The antibody fragment studied here covers a surface made of a strand, the loop that follows it, and one face of a neighbouring helix. That surface belongs to a small DUF4224 domain-containing protein from Pseudomonadota. Nothing here is measured: the structures are computed, and each effect on binding is a judgement drawn from the predicted interface.

Target sequence: MSIFLDDDDVARLAGTKIKSRQVAQLRIMGILFYINAAGRPVVPRSAVEGNNQPLNQDQSWTPNVLKHG

Starting design: VH: QVQLQQSGPRLVRPSQTLSLTCAISGDSISKNFAASSWIRQSPSRGLEWLGRTSYLGEWKNDYAVSVKSRITVNPDTSRNQFTLQLNSVTPEDTALYYCARAGVTGNVIDQHLFHYWGQGTLVTVSS VL: QSALTQPASVSGSPGQSITISCTGTSSDIDDDNLVNWYQQHPDKAPKVLLYENSLRASGVSSRFSGSKSGNTASLTISGLQAEDQADYHCSSPTDSGTIVFGGGTKLTVL

Structure prediction before any mutation:
């Protein structure tokens, strides 16, 4: 099982299939995500299942789900 | 705070290999999606992205087409640093070389955004 | 790969507004690419100014704004000040995931 939501899950979560609008919507929702080489948002499953940790501090921080990767 | 410190020689002869090192403090080079890049700047070409290394369960490298046959970017996790290796240099490789690294903006890491920059190393390729 | 096209120089007087364009092919700038802008003062490394076409980096004045239409991204500086005199660079990811920069724009404040 992938530790990331698939593309259909992200589109459902953000309400659009357009990747730039997905990025904008996910930011508004405060959801942790990454932007891959293709410019697509990649959302850890834990970011929507309640294990999310904030990334927005000036200090470095890595989500727990990704530390095991 | 994340800081990048560059080192390496400033004079390289044509046909030799240019090698530079960028040491990272304040963050792990293995932080997922936080890509580590090399970028150079010259008066004739402006800023030019050369390549990156990034980690997500495994290391992935991406290189600019213009240098792909000659470039290697290597992570060194034990020293928390990454290197540039550019083979077969010519005087056209003379430039100010920067290392740069993606950072966090809000709840996002974007590997295409260069939030942290090294101090720059002017490399001259000359006989 | 194609460099993004920026004017080599622009100038303005204090208090005026100026706009710097950044134009690419459809593979470099389209409706869906996210363009970044960097400010570079002399003898310093670039620093992030705008990201994702229009979001301001921490500490960046609201006098800096960005937009994108078609294959052109634009950086607008309103209320021009002497400290805005710098080089400005745009960048965009390509369809292959590599990164291209514009040629840079030297802004002179007269």
């Amino acid at each position: 099982m992938s530790i990331f939501l698939d593309d259909d899950d992200v589109a459902r979560l953000a309400g659009t299939k357009i990747k730039s609008r997905q990025v904008a919507q996910l930011r508004i929702m405060g959801i942790l995500f990454y932007i891959n080489a293709a410019g697509r948002p990649v959302v850890p499953r834990s970011a929507v299942e309640g294990n999310n940790q904030p990334l927005n501090q000036d200090q470095s921080w890595t989500p727990n789900v990704l530390k095991h990767g | 705070q994340v800081q990048l410190q560059q080192s390496g020689p400033r004079l390289v002869r044509p046909s030799q290999t240019l090698s530079l090192t960028c040491a990272i403090s304040g963050d792990s080079i293995s932080k997922n999606f936080a890509a580590s890049s090399w970028i150079r700047q010259s008066p004739s070409r402006g800023l030019e992205w050369l390549g990156r290394t990034s980690y997500l369960g495994e290391w992935k490298n991406d290189y600019a087409v213009s240098v792909k046959s000659r470039i290697t970017v290597n992570p060194d996790t034990s020293r928390n640093q990454f290197t540039l290796q550019l083979n077969s240099v010519t005087p056209e490789d003379t430039a100010l070389y920067y290392c740069a690294r993606a950072g966090v903006t809000g709840n996002v890491i974007d590997q295409h955004l260069f939030h942290y920059w090294g101090q720059g190393t002017l490399v001259t390729v000359s006989s | 790969q194609s460099a993004l096209t920026q004017p080599a120089s622009v100038s303005g007087s204090p208090g005026q507004s100026i706009t710097i364009s950044c134009t690419g092919t459809s593979s470099d700038i389209d409706d869906d690419n996210l363009v970044n802008w960097y400010q570079q003062h002399p003898d310093k490394a670039p620093k992030v100014l705008l990201y994702e076409n229009s979001l301001r980096a921490s500490g960046v004045s609201s006098r800096f704004s960005g937009s994108k239409s078609g294959n052109t991204a634009s950086l607008t500086i309103s209320g021009l000040q002497a400290e805005d005199q710098a080089d400005y660079h745009c960048s965009s990811p390509t369809d292959s995931g590599t990164i291209v920069f514009g040629g840079g724009t030297k802004l002179t404040v007269l």

Residues are numbered sequentially along each chain, not by an antibody numbering scheme. In the starting design, CDR-H3 lies along the target strand, with heavy-chain N107 and I109 making backbone hydrogen bonds to the stretch from target F33 to I35. Heavy-chain F33 rests on target Y34, N36 and V42. The light chain covers the helix at target K19, S20, V23 and R27.

## Step 1: heavy-chain G26S

With heavy-chain G26S, predicted binding is essentially unchanged. Neither glycine nor serine makes a lasting contact with the target from this CDR-H1 position, so the added hydroxyl has no partner across the interface. The starting design remains the best design so far.

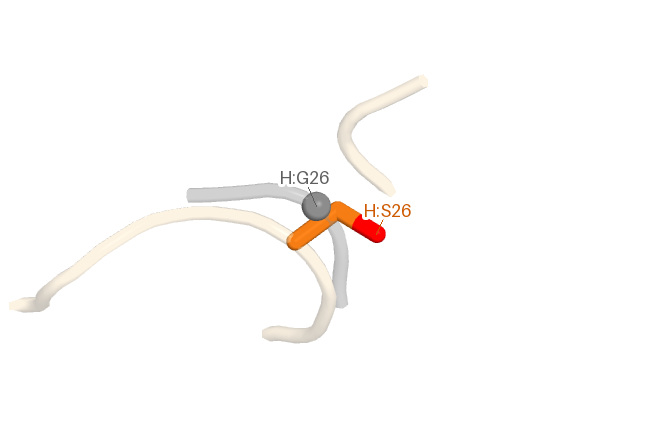
Heavy-chain G26S, with the old residue in gray and the new one in orange; target residues, blue in the close-ups, are too distant to appear here. Dashes in these pictures mark polar contacts in a single prediction; only those that persist from model to model count as bonds in the text.

## Step 2: heavy-chain N32L

Heavy-chain N32L ranks higher than the starting design. The asparagine, in CDR-H1, only grazes target Y34, whereas leucine packs against it. A nonpolar side chain suits the face of a tyrosine ring and is cheaper to bury than an amide, which probably explains the gain.

Nearby contacts adjust too. Heavy-chain Q111 gains hydrogen bonds to the backbone of target I35 and A37 while giving up its packing on A37, and heavy-chain L56 leaves target F4. N32L is carried forward.

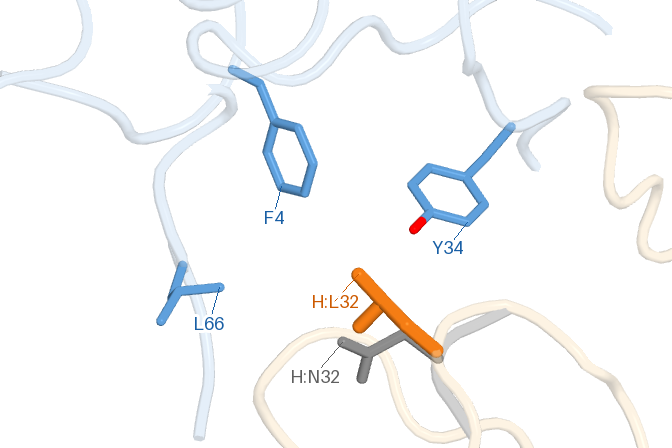
Heavy-chain N32L, shown with target F4, Y34 and L66.

## Step 3: heavy-chain K31R

The predicted effect of heavy-chain K31R is neutral. Lysine at this CDR-H1 position has no stable target partner, and arginine keeps the positive charge while merely brushing target Q59. The hydrogen bond from heavy-chain Q111 to the backbone of target A37 disappears at no evident cost. The substitution is not kept.

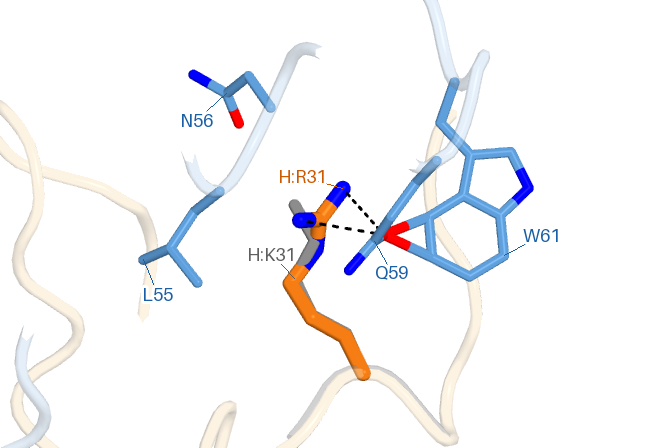
Heavy-chain K31R near target L55, N56, Q59 and W61, with the old binder superimposed on the new pose.

## Step 4: heavy-chain Q111Y

Predicted binding is weaker with heavy-chain Q111Y. In CDR-H3, the glutamine pairs its backbone with that of target I35, lies against target N36 and hydrogen-bonds to the backbone of target A37. Tyrosine preserves the pairing and the N36 contact, but only packs against A37.

The missing hydrogen bond is unlikely to be the whole explanation, since step 3 loses it harmlessly. A rigid ring may simply fit the end of the strand less well than a slim, flexible amide. Glutamine stays.

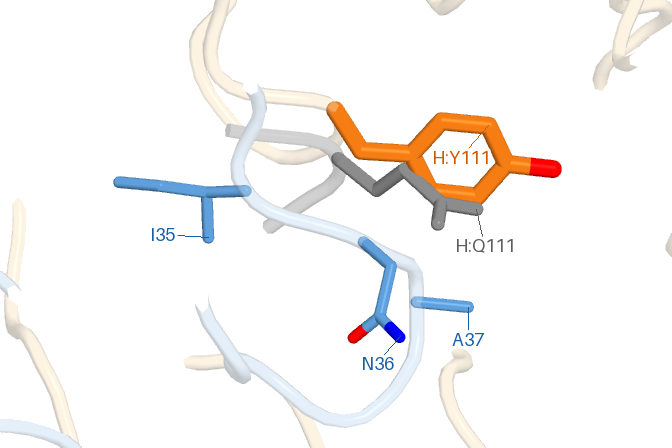
Heavy-chain Q111Y beside target I35, N36 and A37.

## Step 5: heavy-chain D110F

Heavy-chain D110F ranks far lower than the best design so far. The aspartate sits against target I35, between CDR-H3 residues that bond to the strand's backbone. With phenylalanine, the complex cannot be placed reliably, so there are no new contacts to interpret. Replacing a small, charged side chain with a hydrophobic one may disturb this part of the loop, but that is an inference from chemistry. The substitution is dropped.

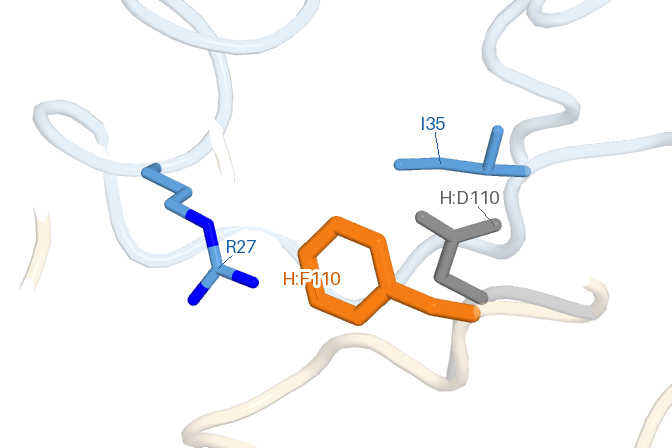
Heavy-chain D110F with target R27 and I35, the variant overlaid on the earlier design's pose.

## Step 6: light-chain D32Y

Light-chain D32Y has a strongly negative predicted effect. The CDR-L1 aspartate lies against target K19 and hydrogen-bonds to the backbone of K19 and S20, as well as to the S20 side chain. Tyrosine makes only glancing contact with K19, and heavy-chain Q111 loses its bond to target A37.

Short polar side chains sit comfortably at the start of a helix, where backbone NH groups are exposed. The ring is plausibly too bulky to settle there. Aspartate is retained.

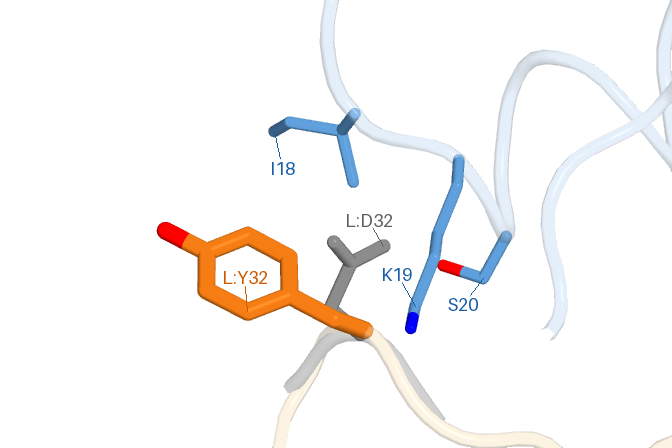
Light-chain D32Y with target I18, K19 and S20, the old binder overlaid on the new pose.

## Step 7: light-chain E52V

With light-chain E52V, the design ranks lower. The CDR-L2 glutamate packs against target R27 and forms a salt bridge with it, while valine, short and uncharged, touches target V23 instead.

The change spreads to CDR-H3, where heavy-chain T105 loses its hydrogen bonds to R27 and heavy-chain V108 no longer packs against it. New contacts, from heavy-chain N107 to the backbone of target L26 and from V108 to target Y34, apparently do not compensate. The glutamate may hold the arginine where the heavy chain can also use it, and it stays in the design.

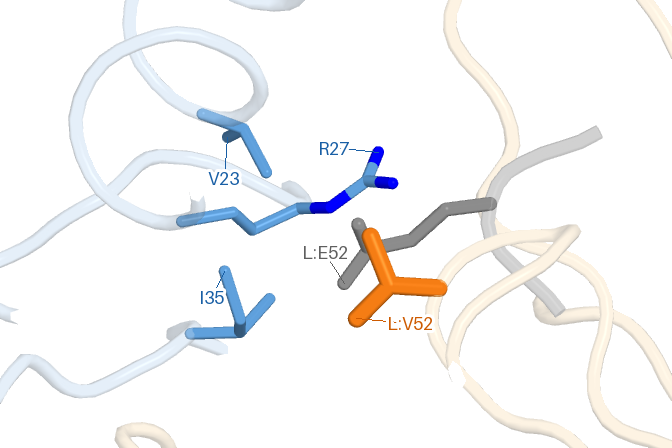
Light-chain E52V among target V23, R27 and I35.

## Step 8: light-chain G97I

Predicted binding is much weaker after light-chain G97I. The CDR-L3 glycine hardly reaches target A37. Isoleucine packs against it, and heavy-chain Q111 loses its hydrogen bond to that residue's backbone.

These contacts do not explain so large a drop. A branched side chain may crowd the target loop, or CDR-L3 may need a backbone shape that glycine adopts more easily. An added contact does not guarantee a better design, and glycine is kept.

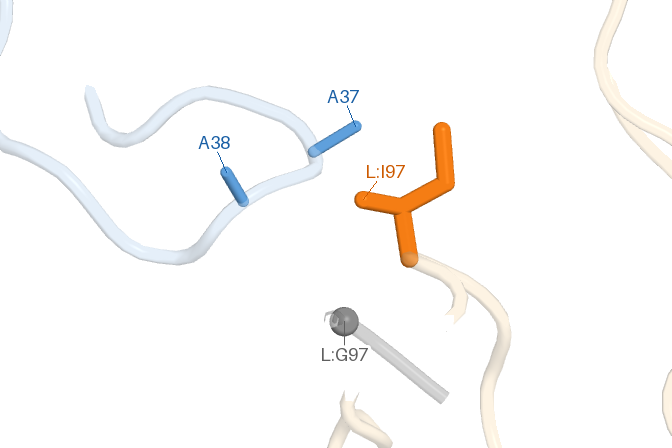
Light-chain G97I next to target A37 and A38.

## Step 9: light-chain D32S

Light-chain D32S ranks about level with the best design so far. Serine still rests against target K19 but lacks the aspartate's hydrogen bonds to target K19 and S20. Light-chain D31 gains a salt bridge with target R21, which may compensate, while heavy-chain Q111 again loses its bond to target A37.

Read alongside step 6, this suggests that small size and a close fit against K19 matter more here than charge. With no gain, the substitution is not adopted.

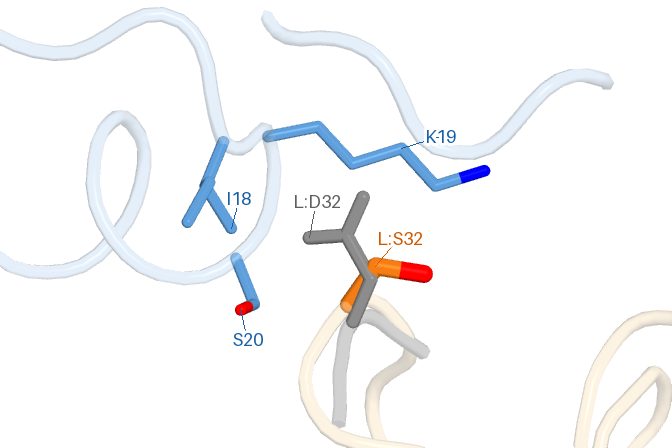
Light-chain D32S beside target I18, K19 and S20, with the old binder superimposed on the new pose.

## Step 10: heavy-chain I29V

Heavy-chain I29V leaves predicted binding about where it was. Neither residue has a persistent target contact from this CDR-H1 position. The pose shifts and heavy-chain Q111 lets go of the target A37 backbone, another sign that this bond comes and goes cheaply. Isoleucine stays.

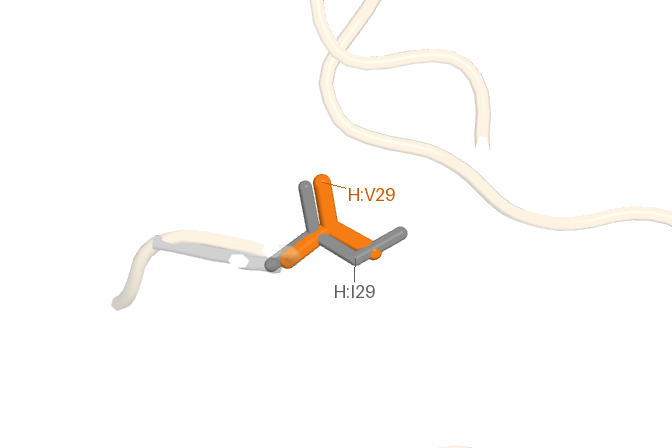
Heavy-chain I29V, with the old binder overlaid on the new pose and no target residue near enough to draw.

## Step 11: heavy-chain H112N

With heavy-chain H112N, predicted binding is much stronger. The CDR-H3 histidine packs against target A37 and hydrogen-bonds to its backbone. Asparagine keeps the packing but bonds to the backbone of target N36 instead.

Heavy-chain R52 and Q111 now also close on target A37, and light-chain E52 reaches target V23, although light-chain D32 loses a hydrogen bond to target S20. The smaller amide probably lets the target loop seat more snugly while still satisfying its backbone. H112N joins N32L in the best design so far.

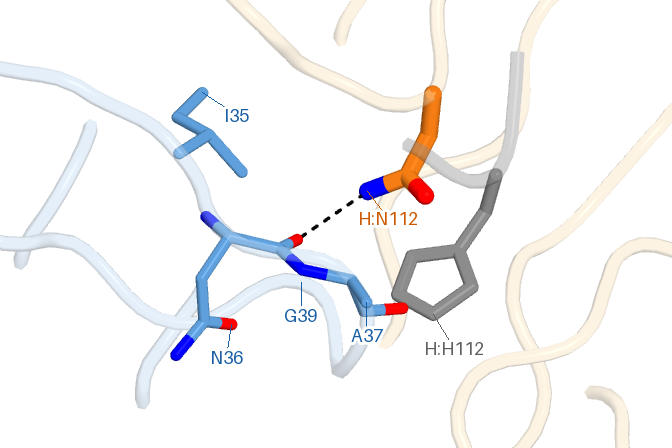
Heavy-chain H112N with target I35, N36, A37 and G39.

## Step 12: heavy-chain G106M

The predicted effect of heavy-chain G106M is negative. Glycine in this part of CDR-H3 only skims target R27, whereas methionine packs against it and hydrogen-bonds to it through the backbone. Light-chain D95 also gains a salt bridge with target K19.

The flanking residues lose contacts, however. Heavy-chain T105 gives up its side-chain bond to R27, and heavy-chain N107 its bonds to the backbone of target G30 and F33. The new packing seems a poor trade for disturbed strand pairing, and glycine remains.

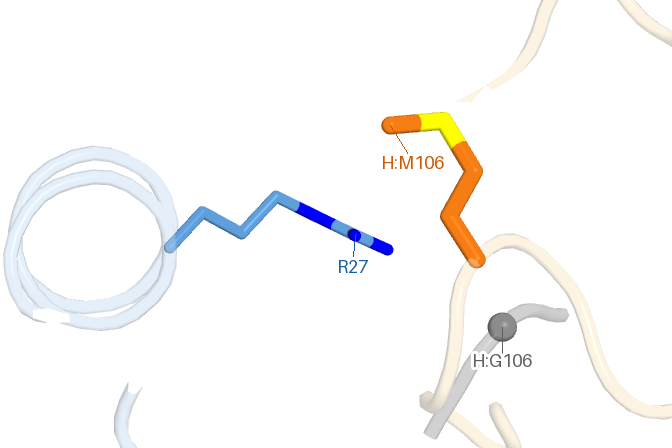
Heavy-chain G106M beside target R27.

## Step 13: heavy-chain D110I

The design carrying heavy-chain D110I ranks far lower. Isoleucine lies against target I35 just as aspartate does, so the visible differences are elsewhere. Heavy-chain T105 loses its hydrogen bonds to target R27, and heavy-chain R52 leaves target A37. New contacts from heavy-chain F33, G106 and N112, to target F4, R27 and A37 respectively, do not rescue the design.

A hydrophobic neighbour such as I35 does not always call for a hydrophobic partner. The aspartate may help organize the loop near the positively charged R27, and it is retained.

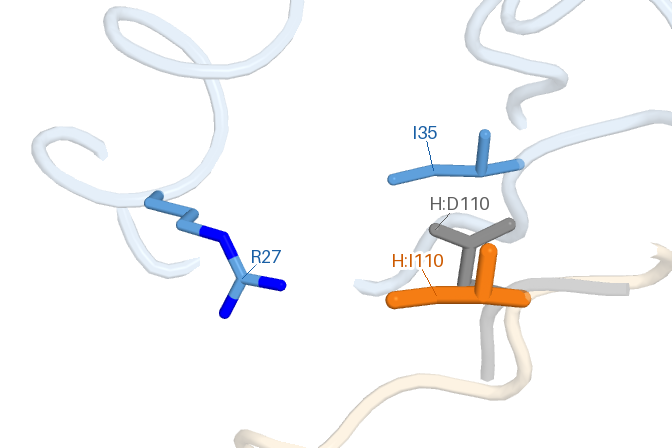
Heavy-chain D110I, shown with target R27 and I35.

## Step 14: heavy-chain Q111W

Heavy-chain Q111W makes predicted binding much weaker. Tryptophan keeps the backbone pairing with target I35 and the packing on target N36 and A37, loses the hydrogen bond to A37, and extends to target Y34.

Heavy-chain L32 comes off Y34, and heavy-chain F33 off target N36 and V42. Instead, F33 touches target F4 and heavy-chain L56 touches Y34. The large ring appears to displace useful CDR-H1 packing, which agrees with the poor fit inferred for tyrosine in step 4. The substitution is discarded.

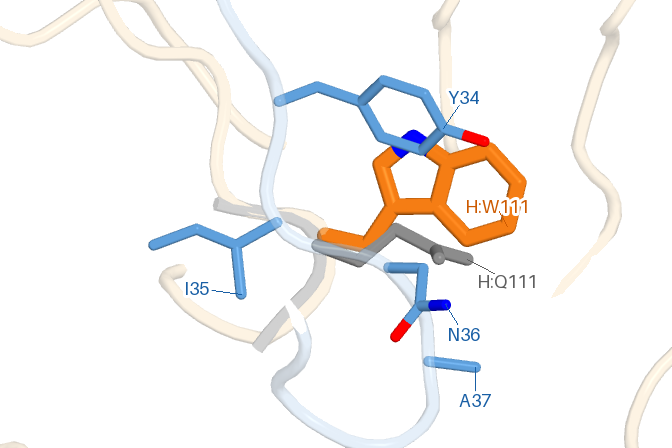
Heavy-chain Q111W alongside target Y34, I35, N36 and A37.

## Step 15: heavy-chain D110V

For heavy-chain D110V, the predicted effect is strongly negative. Valine maintains the contact with target I35 but brings the same gains and losses as isoleucine, including the separation of heavy-chain T105 from target R27 and of heavy-chain R52 from target A37.

Valine is close to aspartate in size, so bulk alone cannot account for the results at this position. Phenylalanine, isoleucine and valine all replace a carboxylate with a hydrophobic group, which is the likelier common cause. Aspartate stays.

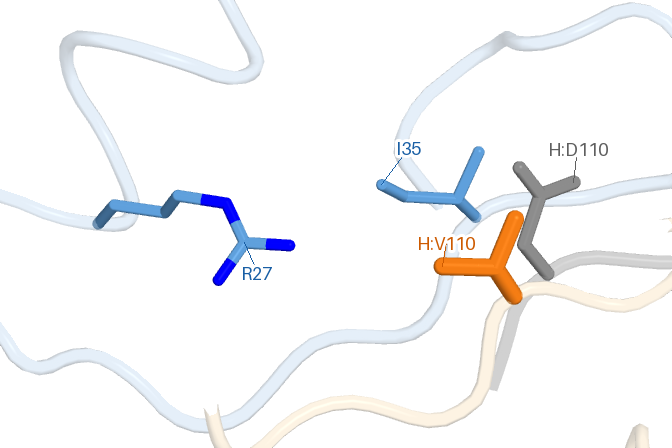
Heavy-chain D110V near target R27 and I35.

## The resulting design

The best design overall carries heavy-chain N32L/H112N. It ranks far higher than the starting design, and its interface is predicted with confidence.

Final sequence: VH: QVQLQQSGPRLVRPSQTLSLTCAISGDSISKLFAASSWIRQSPSRGLEWLGRTSYLGEWKNDYAVSVKSRITVNPDTSRNQFTLQLNSVTPEDTALYYCARAGVTGNVIDQNLFHYWGQGTLVTVSS VL: QSALTQPASVSGSPGQSITISCTGTSSDIDDDNLVNWYQQHPDKAPKVLLYENSLRASGVSSRFSGSKSGNTASLTISGLQAEDQADYHCSSPTDSGTIVFGGGTKLTVL

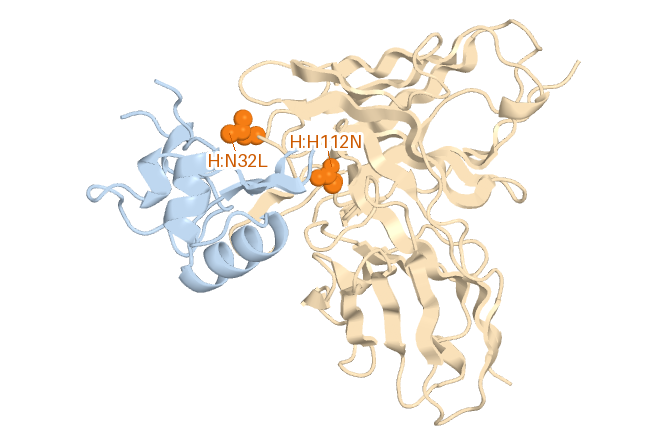
The whole final complex, with the target in pale blue, the binder in pale orange and the side chains of heavy-chain N32L/H112N as orange spheres.

## What this target wants from a binder

The predictions favor a CDR-H3 that pairs with the target strand at F33 and I35 through the backbone of heavy-chain N107, I109 and Q111. Beside it, they favor nonpolar packing on target Y34, supplied by leucine at heavy-chain 32 together with heavy-chain F33 and I109. Around target N36 and A37, amides do better than the rings tried: glutamine at heavy-chain 111 and, especially, asparagine at 112.

On the helix, the favored arrangement has target R27 held by glutamate at light-chain 52 and hydrogen-bonded to heavy-chain T105, with aspartate nearby at heavy-chain 110. Against target K19, light-chain 32 does best with a small polar residue, either aspartate or serine.

The predictions argue against hydrophobic residues at heavy-chain 110 and light-chain 52, aromatic rings at heavy-chain 111 and light-chain 32, and bulky replacements for the glycines at heavy-chain 106 and light-chain 97. Conservative substitutions at heavy-chain 26, 29 and 31, which scarcely engage the target, make little predicted difference.